The target is a SpoVT-AbrB domain-containing protein from Vulcanisaeta.

Target sequence: MTFTEEIKVGRKGLPVNELPYTIKVYINNQVLVPANLVRSLGLDKVKYVSVIMEYNGYKIEVDNVKLLRTRHTASRQFTIPKEIREKYGIRPFDNVTIHMIIPRQAPPPLKN

Starting nanobody binder, numbered sequentially along its chain: EVQLVESGGGLVQAGGSLRLSCVASGISVSNRLFAWYRQPPGNERDWVATIFIKSAQYADSVKGRFTVSRDNAKNTLYLQMNSLEPEDTATYYCWDVNDNIWGQGTLVTVSS

Computed backbone of the complex, before any changes:
């Protein structure tokens, strides 16, 4: 008898305007930052962030990733880096919980 | 000219409290994304807190001890620091995230 909550099904499409929030990883390993949250955190002009997320009980810092625009919406998304996905076994459609979104300066240009 | 000027730093004993101010000129503090960062001696800048309108986020190391706030009438941001520890010793900076403008910093030294 294992009635877990409706993790995969029945998740309400309520506007997300607060942290933390739980969301499925997209097939392309990207995570949505919903438009209402972008507005409530003031992220509409922010290009780089660090993200504190939770997966399978691990607290994971995703450091200094681009905050990408989505097509024709106010939402954003970021790609979970490959080294993090491999380290923690994160796959598309897994749930992650986003705890913090921290604005960062753009990293310096690559050079020596 | 846009400027951010931090003040309120100084020497304080462990367990003490201090309030930092960040006075803005040339811009309004209203409806803008600001952050507090700190740089411990010999180390890189670490994120402390973010504030946008009524939303605030805090680094785990300061959560429950530090509070960020805004006074629109005085065009000033505040960082209230309670239960200070020697590890809080750093130069503290406020940052206008959207315009990428930093203050000059104010030194906080916490003695044991």
């Amino acid at each position: 008898m294992t009635f877990t909550e409706e993790i995969k099904v029945g998740r309400k499409g309520l506007p997300v305007n607060e942290l933390p929030y739980t969301i499925k990883v997209y097939i392309n390993n990207q995570v949505l930052v919903p438009a209402n949250l972008v507005r409530s955190l003031g992220l509409d002009k922010v290009k780089y962030v660090s993200v504190i997320m939770e997966y399978n009980g691990y607290k994971i810092e995703v450091d200094n990733v681009k905050l990408l625009r989505t097509r024709h919406t106010a939402s954003r998304q970021f790609t979970i880096p490959k080294e993090i996905r491999e380290k923690y076994g994160i796959r598309p459609f897994d749930n992650v919980t986003i705890h913090m979104i921290i604005p960062r300066q753009a990293p310096p240009p690559l050079k020596n | 000219e846009v400027q951010l000027v931090e003040s309120g730093g100084g020497l304080v004993q462990a367990g003490g409290s201090l309030r930092l101010s960040c006075v803005a000129s040339g811009i309004s503090v209203s409806n803008r994304l600001f952050a507090w960062y700190r740089q411990p001696p010999g180390n890189e800048r670490d994120w402390v807190a973010t504030i946008f309108i009524k939303s605030a986020q805090y680094a785990d190391s300061v959560k429950g001890r530090f509070t960020v706030s805004r006074d629109n009438a005085k065009n000033t941001l505040y960082l209230q620091m309670n239960s200070l520890e020697p590890e809080d010793t750093a130069t503290y900076y406020c940052w206008d995230v959207n315009d990428n403008i930093w203050g000059q910093g104010t030194l906080v030294t916490v003695s044991s």

Every structure and every shift in binding described here comes from prediction, not from measurement.

What happens when the binder's CDR3 loop is edited from valine 97 to isoleucine? Predicted binding is much weaker. Val97 rests against the target's Pro103, and the variant cannot be placed reliably on the target. There may be too little room for the extra carbon, so the parent sequence, the best design so far, keeps valine.

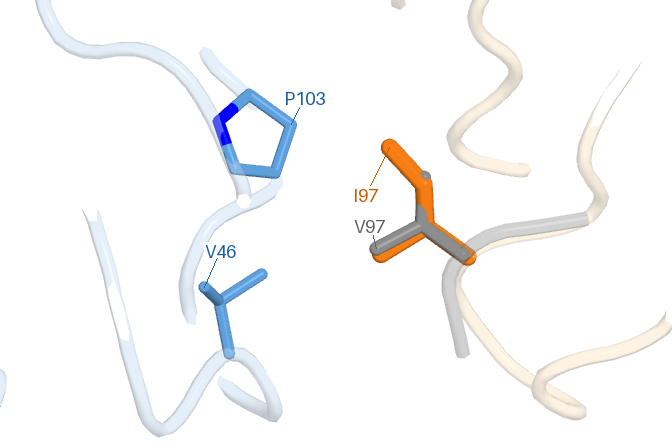
Valine 97 to isoleucine, overlaid on the parent pose near target Val46 and Pro103, with the old side chain gray, the new one orange and target residues blue. Dashes in these pictures mark polar contacts in a single prediction; the description keeps to bonds found in a majority of the models.

How does tryptophan 95 to lysine, also in CDR3, fare? It is computed to be strongly unfavorable. Trp95 lies against the target's Pro103, Arg104 and Gln105, and with lysine no dependable complex emerges. A thin, charged chain probably cannot replace the broad ring.

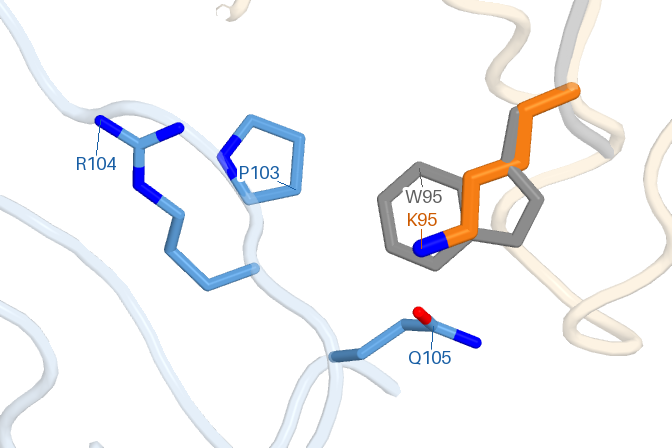
Tryptophan 95 to lysine, overlaid on the parent pose beside target Pro103, Arg104 and Gln105.

What about leucine 33 to methionine in CDR1? This edit is predicted to diminish binding and is dropped. Leu33 touches target Pro103, while methionine also reaches Gly42 and Val46. However, binder Asn98 loses its contact with target Lys45, suggesting that the longer chain disturbs its neighbors.

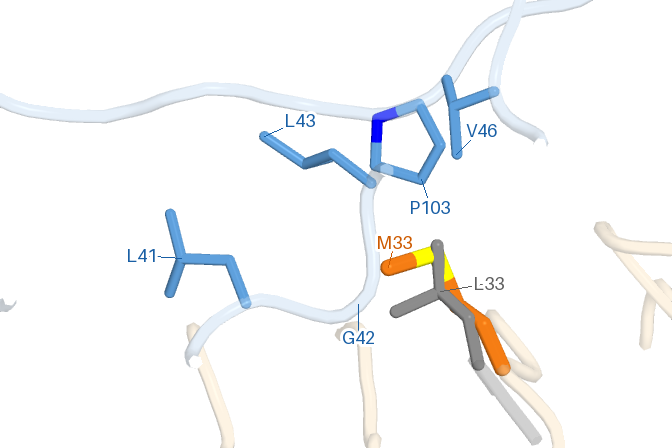
Leucine 33 to methionine, with target residues including Gly42, Val46 and Pro103.

What does tryptophan 95 to glutamate do? The variant is predicted to bind far more weakly. The ring that covered target Pro103 through Gln105 is gone, and the binder's placement becomes uncertain. A negative charge apparently cannot compensate, even with the target's Arg104 nearby.

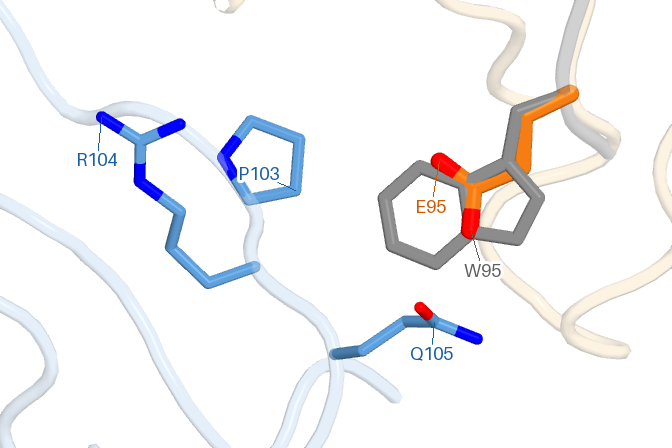
Tryptophan 95 to glutamate, superimposed on the parent pose at target Pro103, Arg104 and Gln105.

How does CDR3 respond to editing asparagine 100 to leucine? Predicted binding is about the same, and the parent sequence stands. Leucine gives up the hydrogen bond to target Gln105 and finds no lasting contact. Binder Trp102 gains a hydrogen bond to that glutamine, which may offset the loss.

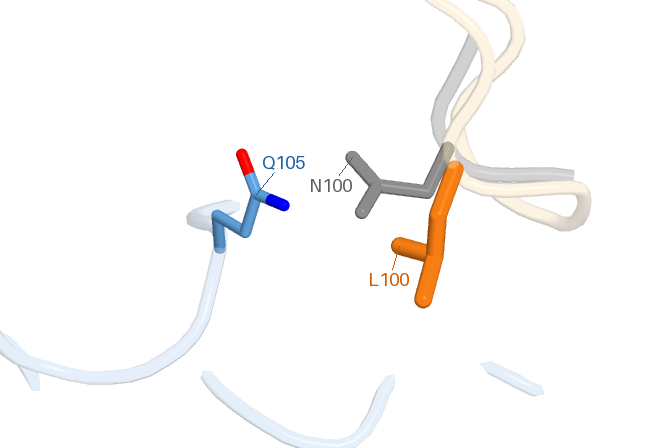
Asparagine 100 to leucine, beside target Gln105.

What follows from alanine 56 to threonine in CDR2? Predicted binding is stronger, and Thr56 joins the parent sequence. Neither residue makes persistent contact with the target, so the contacts do not explain the gain.

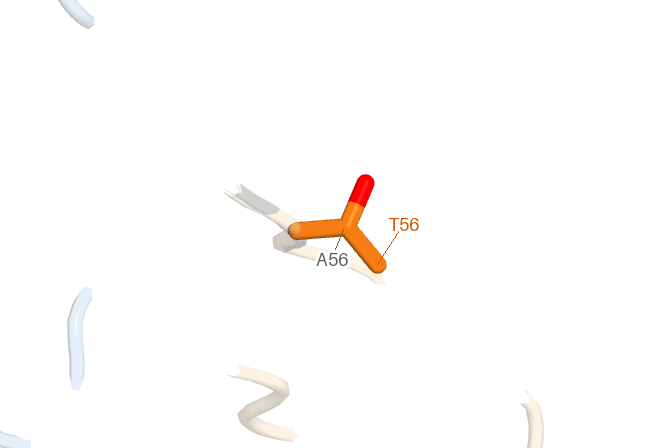
Alanine 56 to threonine, with no target residue close enough to draw.

What is the effect of phenylalanine 52 to leucine in the same loop? Computed binding hardly changes, so Phe52 stays. Its ring meets target Leu41 and Gly42, whereas leucine meets Leu41 and Pro103. Binder Ile53 gains packing and a backbone hydrogen bond with target Leu41, but binder Tyr37 and Ser55 lose their hydrogen bonds to the target backbone. These exchanges may cancel out.

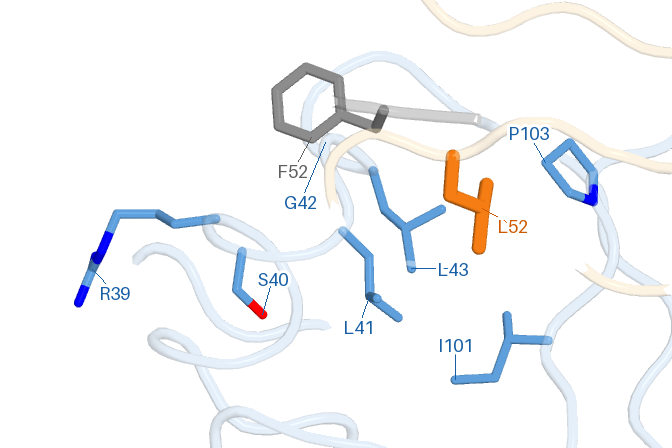
Phenylalanine 52 to leucine, among target residues including Leu41, Gly42 and Pro103.

And tyrosine 58 to arginine, further along CDR2? This step is computed to be neutral and is not kept. Both side chains only graze target Met100, and the added charge finds no partner on the target.

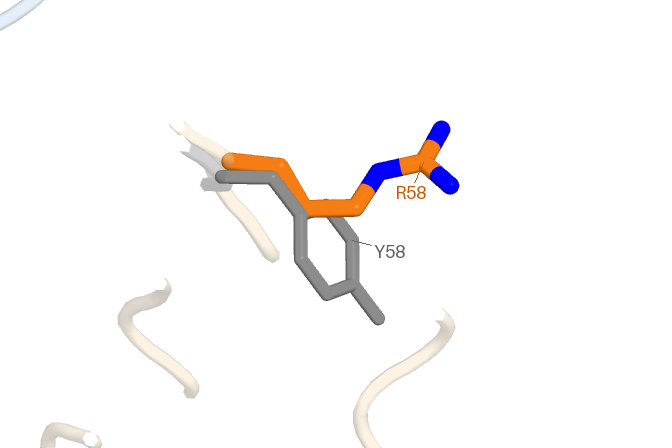
Tyrosine 58 to arginine, without any target residue in drawing range.

Where does asparagine 100 to glutamine lead? Predicted binding stays level, and the parent sequence is retained. The longer amide loses the hydrogen bond to target Gln105, and binder Ser55 loses its bond to target Ser40. Neither bond appears essential.

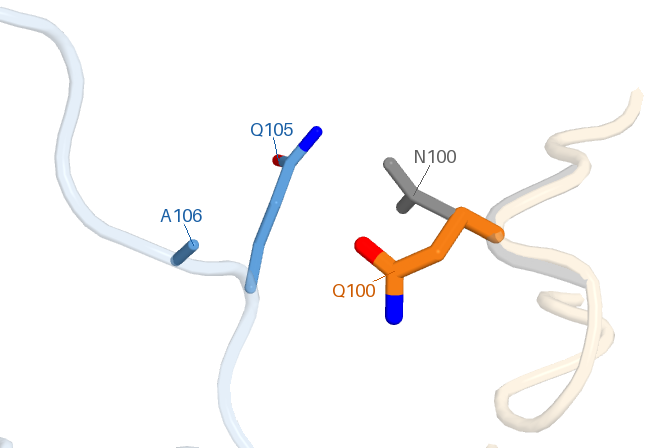
Asparagine 100 to glutamine, near target Gln105 and Ala106.

What comes of serine 55 to aspartate in CDR2? It is predicted to diminish binding sharply. Ser55 hydrogen-bonds to the backbone of target Ser40, while the variant has no trustworthy bound arrangement. Earlier steps lost that bond at little cost, so the likelier problem is a larger, negatively charged group near the target's backbone oxygens.

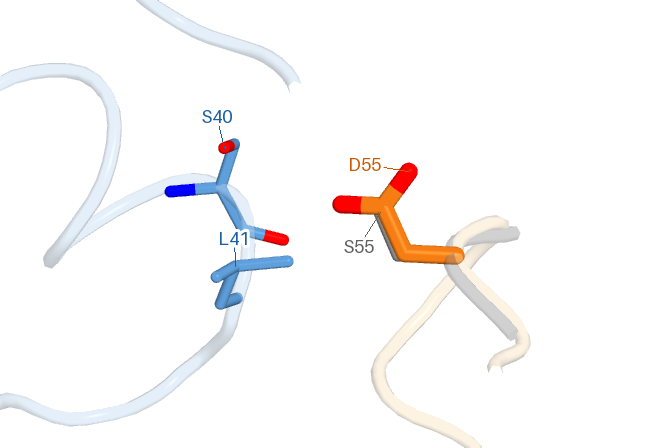
Serine 55 to aspartate, overlaid on the parent pose next to target Ser40 and Leu41.

How does tryptophan 95 to glutamine compare with the parent sequence? Predicted binding is far weaker, with no convincing placement of the binder. Glutamine is uncharged, so charge alone cannot account for the losses here. The shared cause is probably the missing aromatic surface against target Pro103, Arg104 and Gln105.

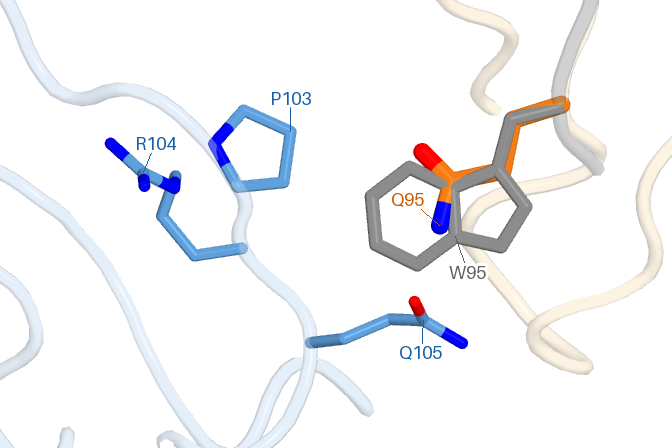
Tryptophan 95 to glutamine, superimposed on the parent pose by target Pro103, Arg104 and Gln105.

What if leucine 33 to alanine is combined with asparagine 100 to aspartate? The pair is predicted to boost binding, and both edits are carried forward. Ala33 leaves target Pro103 and only brushes Leu41 and Gly42, while Asp100 preserves the hydrogen bond to target Gln105. Binder Phe52 shifts from target Gly42 to Leu43, binder Ile53 settles against Leu41 and Gly42, and binder Ser55 releases target Ser40. A smaller residue 33 may let CDR2 fit better, but neither edit can be credited alone.

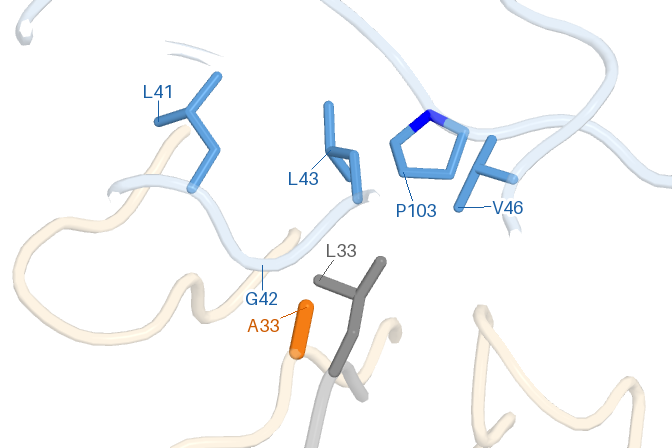
Leucine 33 to alanine, with target residues including Leu41, Gly42, Leu43 and Pro103.

What happens on editing serine 55 to glycine? The design is predicted to bind more tightly and becomes the parent sequence. Ser55 by now only skims target Leu41, and glycine has no lasting contact. Its neighbors gain instead: binder Ile53 and Lys54 form backbone-to-backbone hydrogen bonds with target Leu41 and Ser40, respectively, and Lys54 also leans against Ser40. Glycine allows backbone angles that other residues resist, which may help the two chains align.

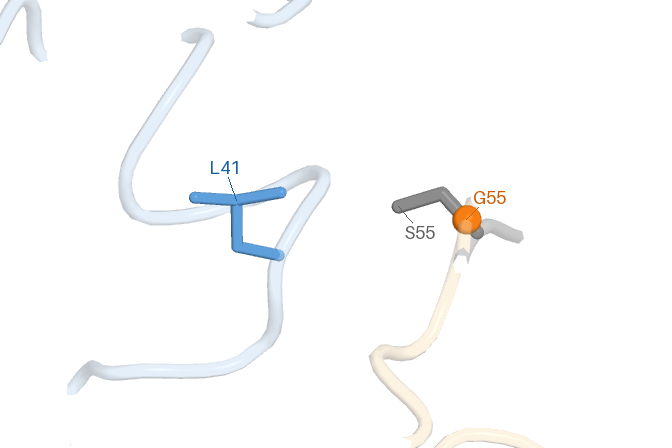
Serine 55 to glycine, beside target Leu41.

How do alanine 33 to threonine and aspartate 100 to glutamate fare together? Predicted binding is essentially unchanged, and neither is adopted. Thr33 keeps alanine's contact with target Gly42 and adds hydrogen bonds to the backbone of Leu41 and Gly42. Meanwhile, binder Ile53 loses its hold on Leu41, and Glu100 lacks the hydrogen bond to target Gln105. The new bonds may simply replace the old.

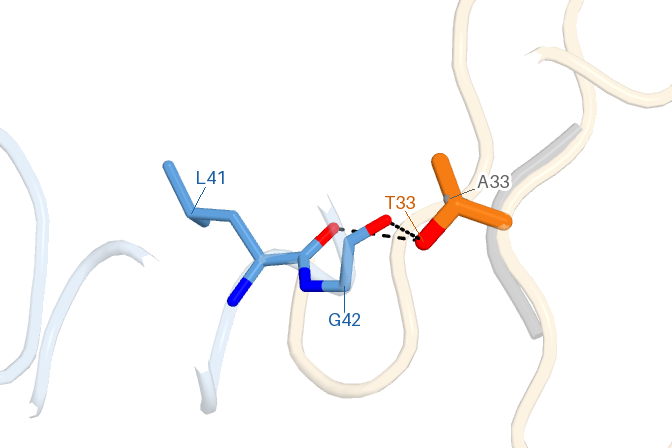
Alanine 33 to threonine, next to target Leu41 and Gly42.

What about tyrosine 58 to methionine with tryptophan 95 to arginine? This step is computed to be unfavorable and is set aside. Met58, like tyrosine, scarcely reaches target Met100. Arg95 makes only glancing contact with target Pro103 through Gln105, and hydrogen bonds from binder Tyr37 to target Arg104 and binder Asp100 to target Gln105 disappear. The contacts point toward position 95, though this pair cannot establish that.

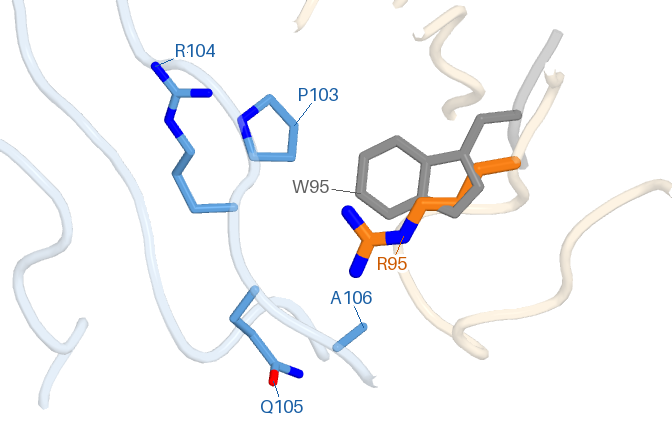
Tryptophan 95 to arginine, facing target Pro103, Arg104, Gln105 and Ala106.

What results from aspartate 99 to glycine plus aspartate 100 to asparagine? Computed binding is much the same, and the parent sequence keeps both CDR3 aspartates. Gly99 forfeits a salt bridge to target Lys45, and Asn100 makes only slight contact with target Gln105 in place of a hydrogen bond. These polar links may add little because water competes for them.

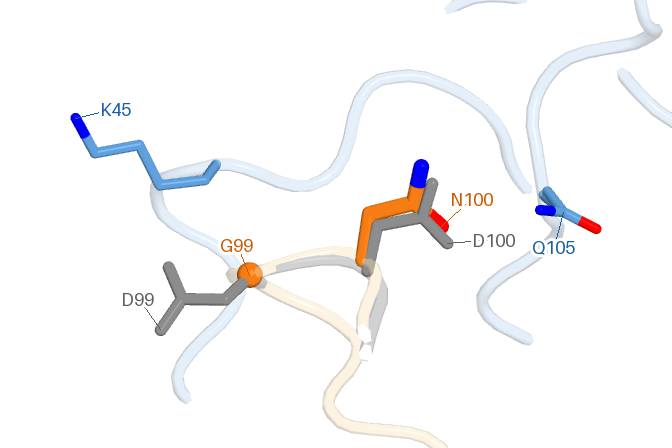
Aspartate 99 to glycine and aspartate 100 to asparagine, with target Lys45 and Gln105.

What does tryptophan 95 to arginine do alone? Predicted binding is weaker, so this edit is costly even without Met58, and Trp95 stays. Arginine trades broad packing for a hydrogen bond to the backbone of target Arg104. Binder Tyr37 again loses its bond to Arg104, though binder Asn98 gains contact with target Leu43. Unlike the other replacements at 95, arginine still yields a defined complex, perhaps owing to its flat end group or the improved parent sequence.

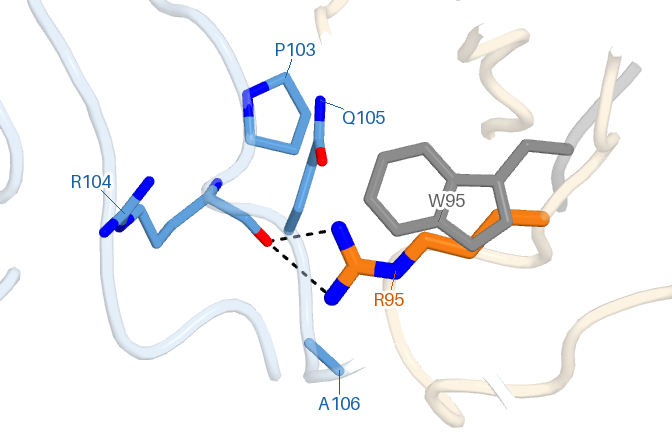
Tryptophan 95 to arginine, alongside target Pro103 through Ala106.

How does tyrosine 58 to tryptophan turn out? It is predicted to make no appreciable difference, and tyrosine remains. The larger ring still only grazes target Met100, consistent with a position on the fringe of the interface.

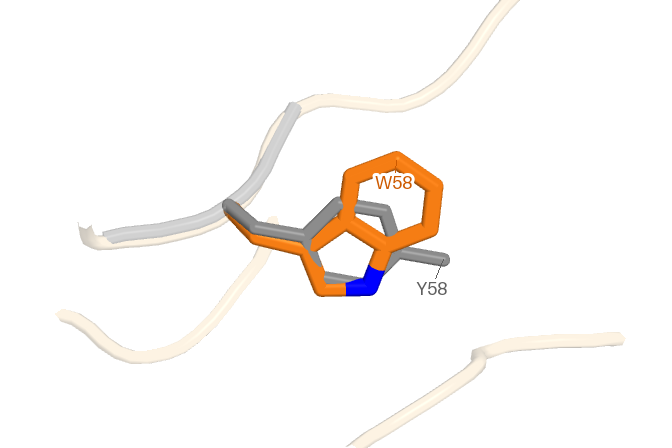
Tyrosine 58 to tryptophan, with no target residue near enough to show.

The best design carries leucine 33 to alanine, serine 55 to glycine, alanine 56 to threonine and asparagine 100 to aspartate. It is predicted to bind far more tightly than the starting nanobody, with a confidently modelled interface.

Final sequence: EVQLVESGGGLVQAGGSLRLSCVASGISVSNRAFAWYRQPPGNERDWVATIFIKGTQYADSVKGRFTVSRDNAKNTLYLQMNSLEPEDTATYYCWDVNDDIWGQGTLVTVSS

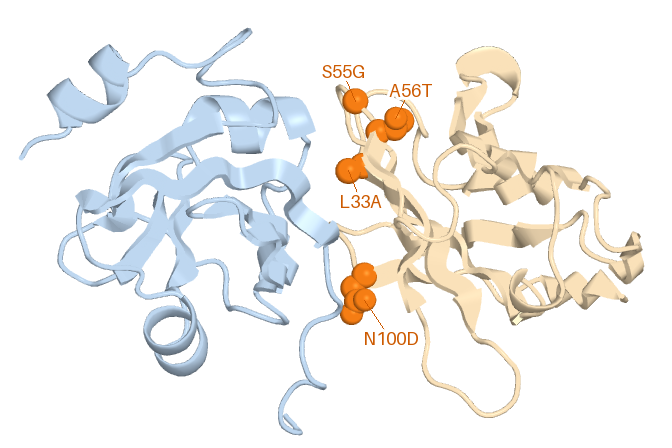
The whole final complex, with the target pale blue, the binder pale orange and side chains that differ from the start as orange spheres.

Against this target, the predictions favor a broad aromatic side chain at binder position 95, covering target Pro103 through Gln105, and a compact valine at 97 against target Val46 and Pro103. Other binder contacts surround these, although no step tests them directly: Tyr37 and Gln57 hydrogen-bond to the target backbone, Trp47 covers target Met100 and Ile102, and Asp60 pairs with target Lys59.

Along target Ser40 through Leu43, the predictions favor backbone pairing by binder residues 53 and 54, with a hydrophobic side chain at 52 and glycine at 55. Threonine at 56 is favored for reasons the contacts leave open. A small residue at 33 appears suitable, though it was tried only in paired edits. Binder positions 58 and 100 tolerate varied side chains, and the salt bridge from 99 seems dispensable. The predictions argue against polar or charged replacements at 95, isoleucine at 97, methionine at 33 and aspartate at 55.